# Two helices against a stress-response A/B barrel domain: a mutation-by-mutation reading

The target is a stress-response A/B barrel domain-containing protein from Burkholderiales, and the sequence here may be just one domain of it. The binder is a 74-residue minibinder with two helices joined by a loop. Structures and outcomes alike are computed, not measured: each change in binding is a structure prediction model's own judgement of that variant's interface. Whether any of these designs really binds is unknown.

Target sequence: MIKHIVMWNIRGETADKKRVSALFVKSRFETLIGVIPGLTSLEVGLDTSGVDYACDVVLYTEFADQQALENYATHPEHLRVKQEIGDLRISRYQVDYPWDVAETVERAI

Starting binder: QYYYYYMQMIMELMQIIIEMIAEVEAEQEEVEEEEEDEEDEEERERRRRRLALMREMLIDMLMEAIIEFFRYFR

The site is mostly helical. Target Val20, Leu23 and Phe24 offer a nonpolar patch, with Ser21 and Ser27 nearby. Charge surrounds it: Glu13, Asp16 and Lys17 on one side, Arg28 and Glu84 on another, with Gln83, Ile85 and Gly86 close by.

In the starting design, which is the first reference, binder Met54 and Met57 cover much of the greasy patch. Leu53 sits against target Phe24 and Glu84, and Met20, on the first helix, rests on Arg19 and Val20. Binder Arg49 and Arg50 pair with acidic target residues, while binder Glu43 sits near target Asp87, a like charge.

## The middle of the second helix

Log: mutant arginine 50 to tyrosine plus leucine 58 to valine vs the reference -> worse, by prediction. Arg50 has plenty to lose: it lies against target Phe24 and Leu88, hydrogen-bonds to the backbone of Ile85 and forms a salt bridge with Asp87. Leu58 only grazes Val20. The model can't place the mutant confidently, so its new contacts are unreadable. Tyrosine has no positive charge to offer Asp87, which probably hurts, though the two mutations aren't separated. The reference stays.

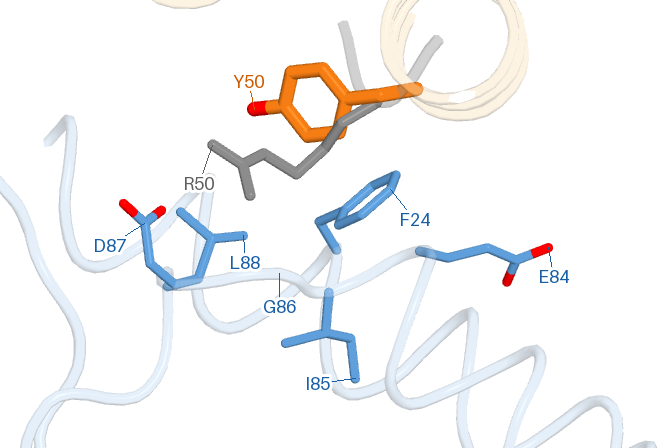
Close-up of arginine 50 to tyrosine near target Phe24, Glu84, Ile85 and Asp87, with the old side chain gray, the new one orange and the target's residues blue. Only one of the repeated predictions is pictured each time, with dashes for its possible hydrogen bonds; the text goes by what most predictions agree on, which may be fewer bonds.

For binding to the target, leucine 53 to valine with methionine 54 to serine is predicted to be strongly detrimental. In the reference, Leu53 touches target Phe24 and Glu84, and Met54 covers Ser21, Phe24 and Leu88. No trustworthy placement comes back for the mutant. Serine is small and polar, likely a poor substitute for methionine against Phe24, but the pair was tested together. The reference is unchanged.

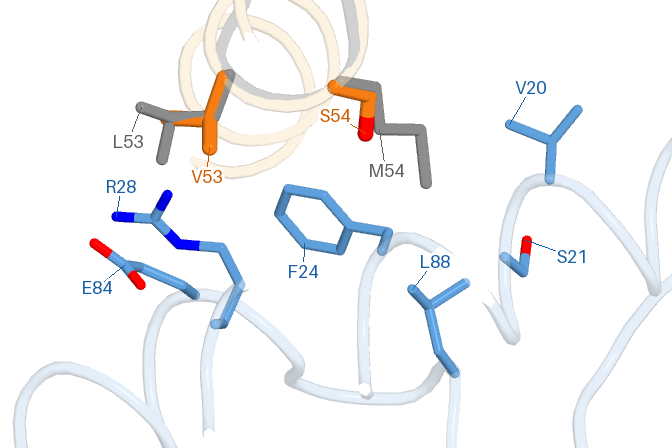
Close-up of leucine 53 to valine and methionine 54 to serine, laid onto the earlier design's pose, near target Ser21, Phe24, Glu84 and Leu88.

Re: methionine 20 to glutamine, arginine 46 to phenylalanine and arginine 50 to alanine on this binder — it's predicted to bind the target more loosely. Met20 starts against target Arg19 and Val20, Arg46 has only marginal contact with Gln83, and Arg50 has the rich set described above. The mutant's pose is too uncertain to read. Alanine can't supply Arg50's charge or reach, a plausible part of the loss, but three mutations share it. The reference holds.

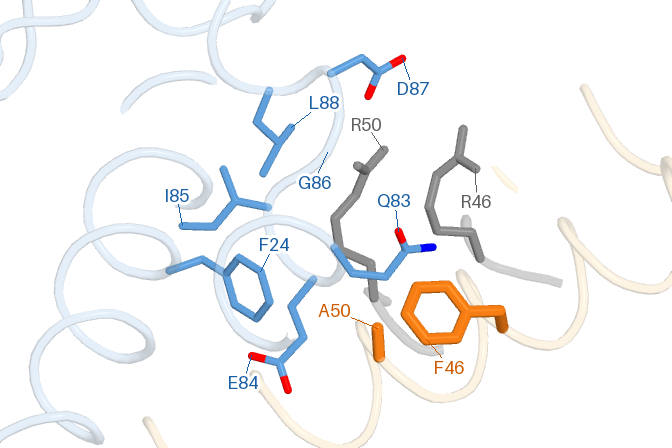
Close-up of arginine 50 to alanine and arginine 46 to phenylalanine, laid onto the earlier design's pose, near target Phe24, Gln83, Ile85 and Asp87.

Basically, glutamate 23 to tyrosine plus leucine 53 to asparagine pushes predicted binding downward. On the first helix, Glu23 makes only slight contact with target Lys17; Leu53 is the one resting on Phe24 and Glu84. Again the model commits to no clear pose. Asparagine is polar where leucine was greasy, which probably suits Phe24 less, though the tyrosine may matter too. The reference remains.

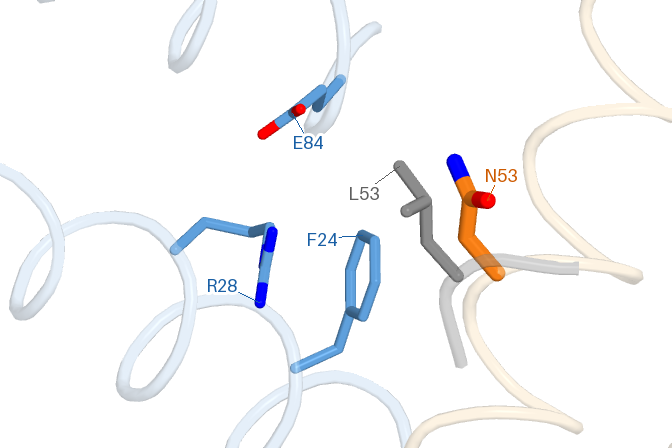
Close-up of leucine 53 to asparagine near target Phe24, Arg28 and Glu84.

## Position 57 and the greasy patch

The binder bearing glutamate 43 to lysine, methionine 57 to tyrosine and phenylalanine 73 to alanine is predicted to engage the target more tightly than the reference does. Tyr57 keeps Met57's neighbors, target Leu23, Phe24 and Ser27. Lys43 has no steady contact, but the like charge beside Asp87 is gone, which may help. Residue 73 touches nothing before or after.

The whole pose also shifts. Arg49 loses its salt bridge with Glu84, and Arg50 loses its Phe24 contact and its hydrogen bond to the Ile85 backbone. On the first helix, Ile16 now meets Asp16, Met20 meets Lys17, and Glu23 comes near Glu13. With so much moving, no single mutation earns the credit. All three carry forward as the new reference.

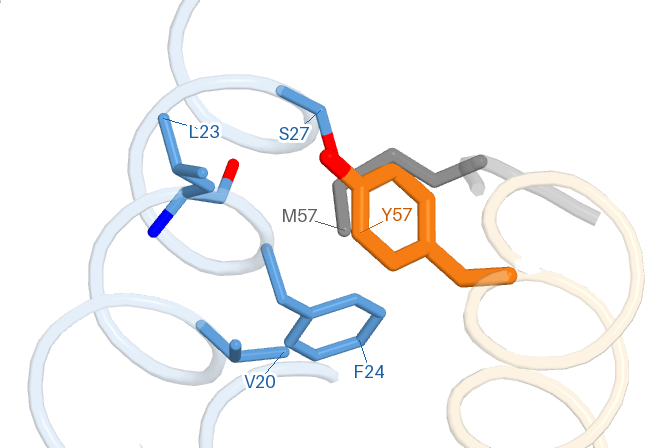
Close-up of methionine 57 to tyrosine near target Val20, Leu23, Phe24 and Ser27.

Predicted affinity for the target after glutamate 19 to alanine, leucine 53 to glutamate and methionine 54 to glutamate: reduced. In this reference, Glu19 forms a salt bridge with target Lys17, Leu53 touches Phe24, Arg28 and Glu84, and Met54 touches Ser21 and Phe24. The mutant gets no reliable pose. Putting glutamate near target Glu84 likely adds repulsion, but the three changes can't be untangled. The reference stays put.

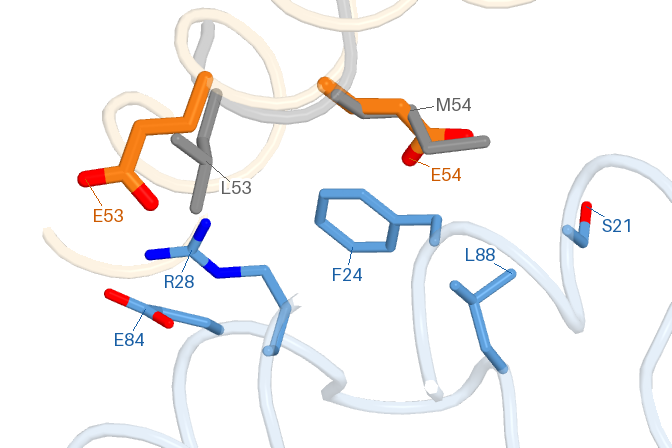
Close-up of leucine 53 to glutamate and methionine 54 to glutamate, laid onto the earlier design's pose, near target Ser21, Phe24, Arg28 and Glu84.

Log: mutant tyrosine 57 to phenylalanine vs the reference -> far better, by prediction. This is a single mutation, so the effect belongs to it. Phe57 touches the same target residues as Tyr57: Leu23, Phe24 and Ser27. Elsewhere, Arg50 swaps its salt bridge with Asp87 for contact with Gln83. The likely reason is polarity: phenylalanine keeps the aromatic ring but drops the hydroxyl beside Leu23 and Phe24. It becomes the new reference.

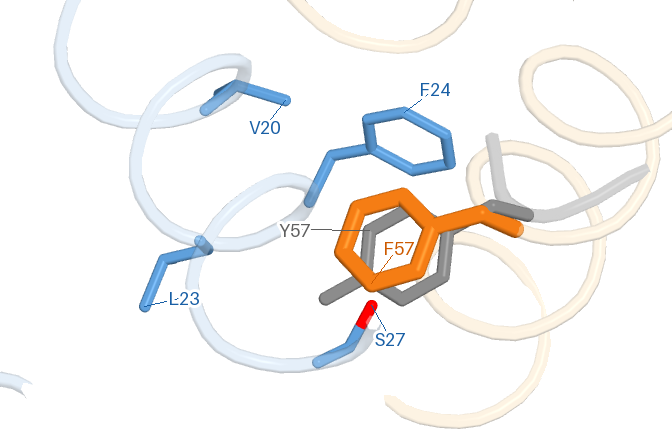
Close-up of tyrosine 57 to phenylalanine near target Val20, Leu23, Phe24 and Ser27.

## The first helix and target Lys17

For binding to the target, isoleucine 16 to leucine, glutamate 19 to serine and glutamate 23 to valine together are predicted to be strongly detrimental. Ile16 touches target Asp16. Glu19 and Glu23 both form salt bridges with Lys17, although Glu23 also sits uncomfortably near Glu13. The mutant's pose can't be trusted. Removing both negative charges facing Lys17 probably costs the most, but that's an inference from a triple mutant. The reference is kept.

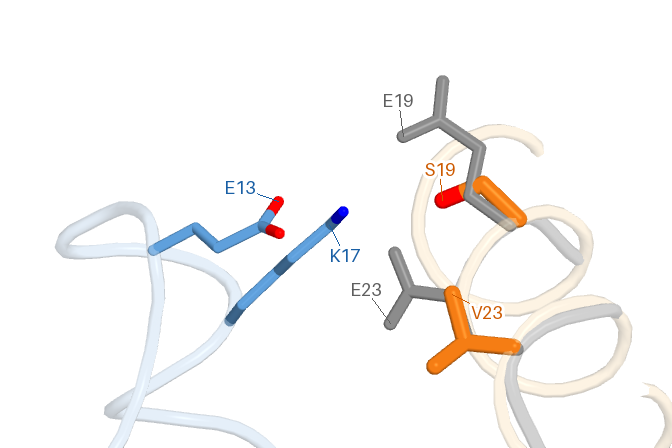
Close-up of glutamate 23 to valine and glutamate 19 to serine, laid onto the earlier design's pose, near target Glu13 and Lys17.

Re: glutamate 23 to lysine with methionine 61 to glutamate on this binder — it's predicted to bind the target far more loosely. Lys23 turns the clash with target Glu13 into a salt bridge but gives up the one with Lys17. On the second helix, Met61 had rested on Val20 and Leu23; Glu61 has no steady contact. Ile16 picks up Lys17, which doesn't rescue the mutant. A charged side chain probably suits the greasy patch poorly, though either mutation could be responsible. The reference stands.

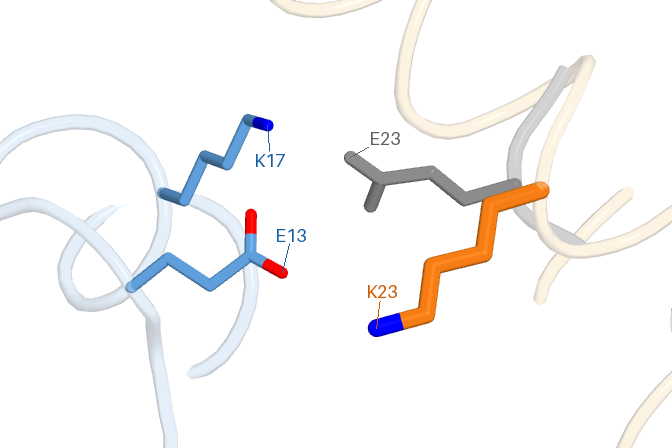
Close-up of glutamate 23 to lysine near target Glu13 and Lys17.

## Back along the second helix

Basically, arginine 47 to glutamate plus leucine 53 to valine pushes predicted binding upward. Residue 47 has no steady target contact either way. Val53 keeps all of Leu53's partners: target Phe24, Arg28 and Glu84. Meanwhile Arg50 loses Gln83 and Met61 loses Leu23, so the contacts don't explain the gain. Valine 53 also appeared in a far weaker prediction, but beside serine 54 and in the starting design. Both mutations carry forward, and this is the new reference.

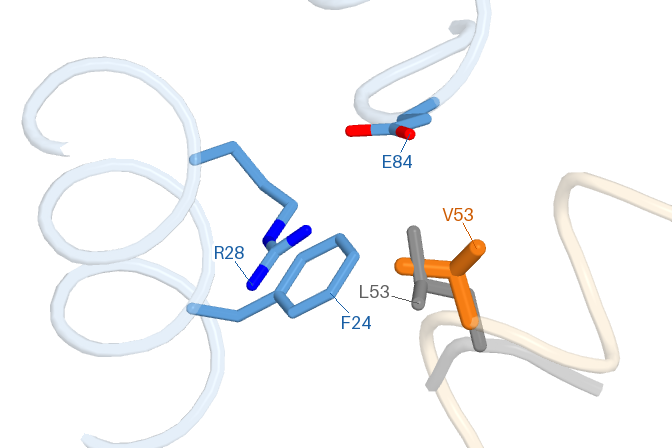
Close-up of leucine 53 to valine near target Phe24, Arg28 and Glu84.

The binder bearing methionine 54 to tryptophan and phenylalanine 57 to proline is predicted to engage the target far less tightly than the reference does. Met54 touches target Phe24, and Phe57 covers Leu23, Phe24 and Ser27. No dependable pose emerges. Proline disrupts helices and removes the aromatic ring, so it's a likely culprit, but tryptophan 54 isn't cleared. The reference doesn't move.

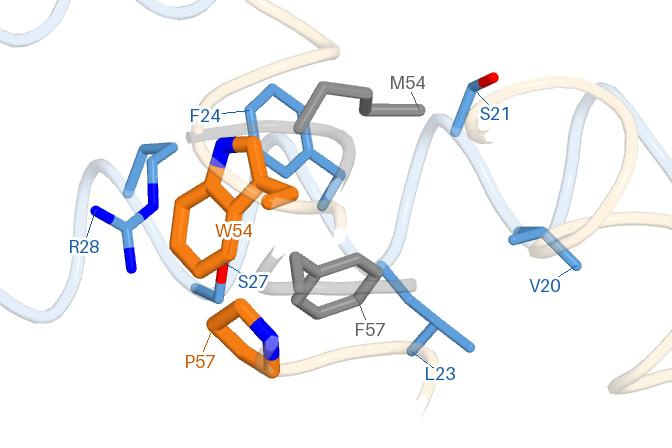
Close-up of phenylalanine 57 to proline and methionine 54 to tryptophan, laid onto the earlier design's pose, near target Ser21, Leu23, Phe24 and Ser27.

## The rim, the loop and position 57

Predicted affinity for the target after glutamate 12 to serine, glutamate 23 to aspartate and aspartate 37 to glycine: about unchanged. Residue 12 on the first helix and residue 37 in the loop touch nothing before or after. Asp23 keeps the salt bridge with target Lys17 and the awkward closeness to Glu13, plausibly because it keeps the negative charge. The reference stays as it was.

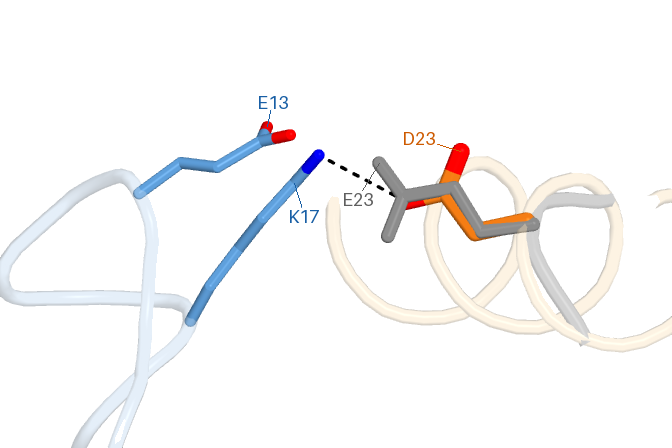
Close-up of glutamate 23 to aspartate near target Glu13 and Lys17.

Log: mutant phenylalanine 57 to leucine vs the reference -> far worse, by prediction. It's a single mutation again. Phe57 had covered target Leu23, Phe24 and Ser27; with leucine, the model loses confidence in the pose altogether. Leucine is nonpolar too, so greasiness alone doesn't seem to be enough, and the aromatic ring probably matters. The reference is retained.

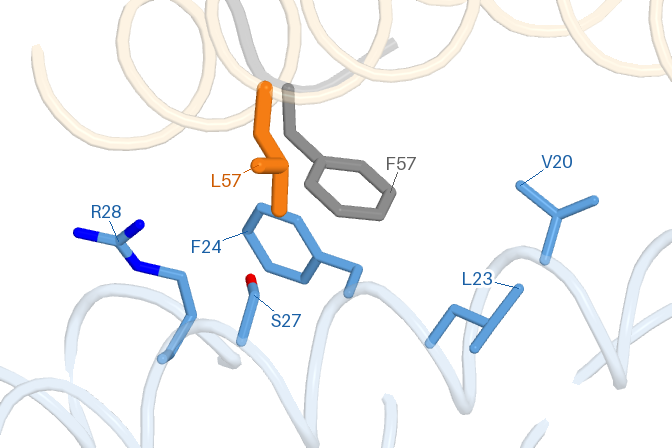
Close-up of phenylalanine 57 to leucine near target Val20, Leu23, Phe24 and Ser27.

For binding to the target, glutamate 12 to asparagine, arginine 46 to glutamate and alanine 52 to glycine are together predicted to be roughly neutral. Arg46 had rested on target Gln83; Glu46 instead hydrogen-bonds to it through its own backbone. Residues 12 and 52 have no steady contact. Ile16 gains Lys17 and Met61 regains Leu23, with no clear net benefit. Holding on to Gln83 may be why the swap at 46 is tolerated. The reference carries on.

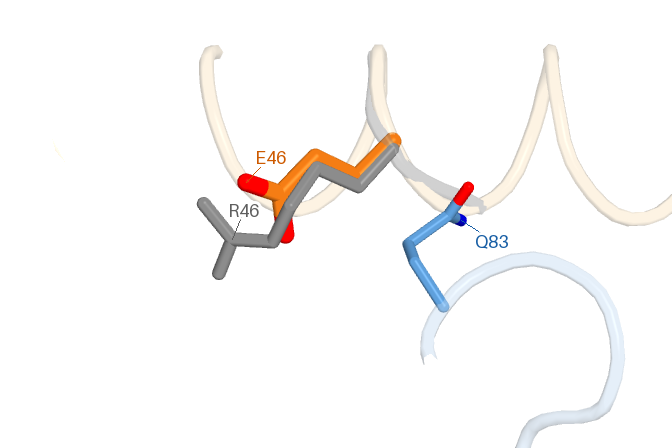
Close-up of arginine 46 to glutamate near target Gln83.

Re: glutamate 12 to serine on this binder — it's predicted to bind the target about as well as the reference. Tested alone, the mutation leaves residue 12 without a target contact, just as before. A side chain that touches nothing probably has little to say here. The reference is the same.

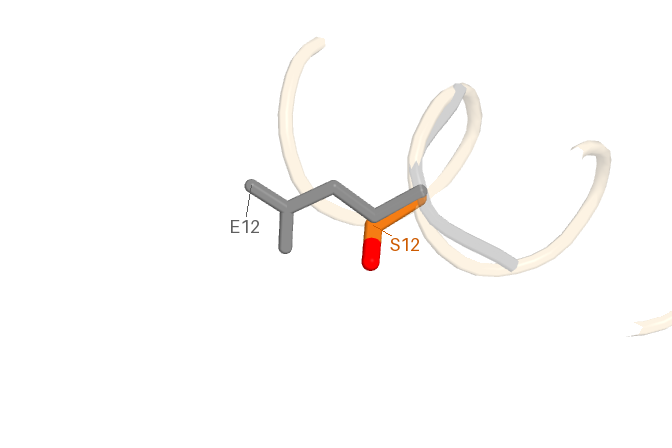
Close-up of glutamate 12 to serine, with no target residue close enough to be drawn.

Basically, glutamate 19 to tyrosine plus phenylalanine 57 to glutamate pushes predicted binding sharply downward. Tyr19 still touches target Lys17 but loses the salt bridge. Glu57 keeps Phe24 and Ser27, adds a hydrogen bond to Ser27 and a salt bridge with Arg28, and loses Leu23. Ile17 gains Val20, and Met61 gains Leu23 and Phe24. Those extra contacts don't save it. A charge in place of an aromatic ring beside Phe24 is the likely problem, though tyrosine 19 may contribute. The reference is not replaced.

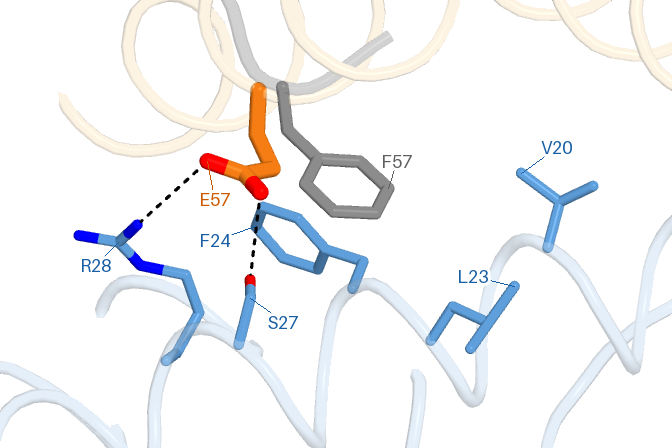
Close-up of phenylalanine 57 to glutamate near target Leu23, Phe24, Ser27 and Arg28.

## The best design and what this target wants

The overall best is the mutant that brought in glutamate 47 and valine 53, on top of lysine 43, phenylalanine 57 and alanine 73. It is predicted to bind far better than the starting design, and the model is confident in its interface.

Final binder: QYYYYYMQMIMELMQIIIEMIAEVEAEQEEVEEEEEDEEDEEKRERERRRLAVMREFLIDMLMEAIIEFFRYAR

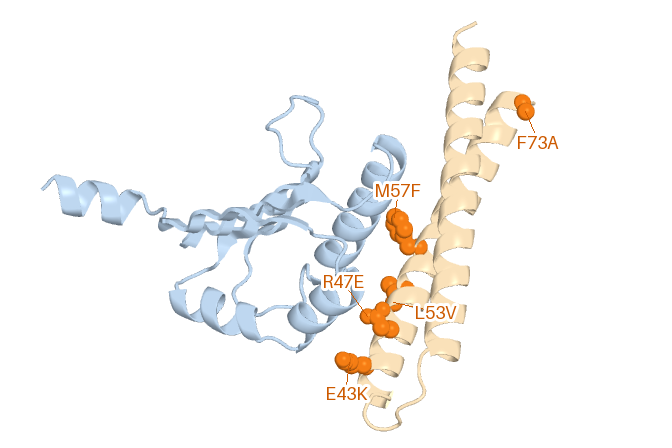
The whole final complex, with the target pale blue, the binder pale orange and the side chains that differ from the start shown as orange spheres.

The predictions favor an aromatic, nonpolar side chain at binder position 57, over target Leu23, Phe24 and Ser27. Phenylalanine clearly beats tyrosine and leucine in single swaps; glutamate and proline also fare badly, though in company.

Around it, they favor nonpolar side chains: valine or leucine at 53, and methionine at 54 and 61. Polar or charged replacements there appear only in losing combinations, so the blame is shared. Tryptophan 54 has the same caveat, so a bigger side chain isn't a safe bet either.

On the first helix, the predictions favor acids at 19 and 23, facing target Lys17. Aspartate seems fine at 23. Losing both charges, or reversing the one at 23, goes with much weaker predicted binding, again alongside other changes. Met20 and Ile16 are best left alone until tested singly.

Arg50 looked worth keeping in the starting design, but its contacts change as the pose moves. Position 12 is free to vary, and 37, 46 and 52 look tolerant in the combinations tried. The changes at 43, 47 and 73 came along with winning sets, and their separate value remains unknown.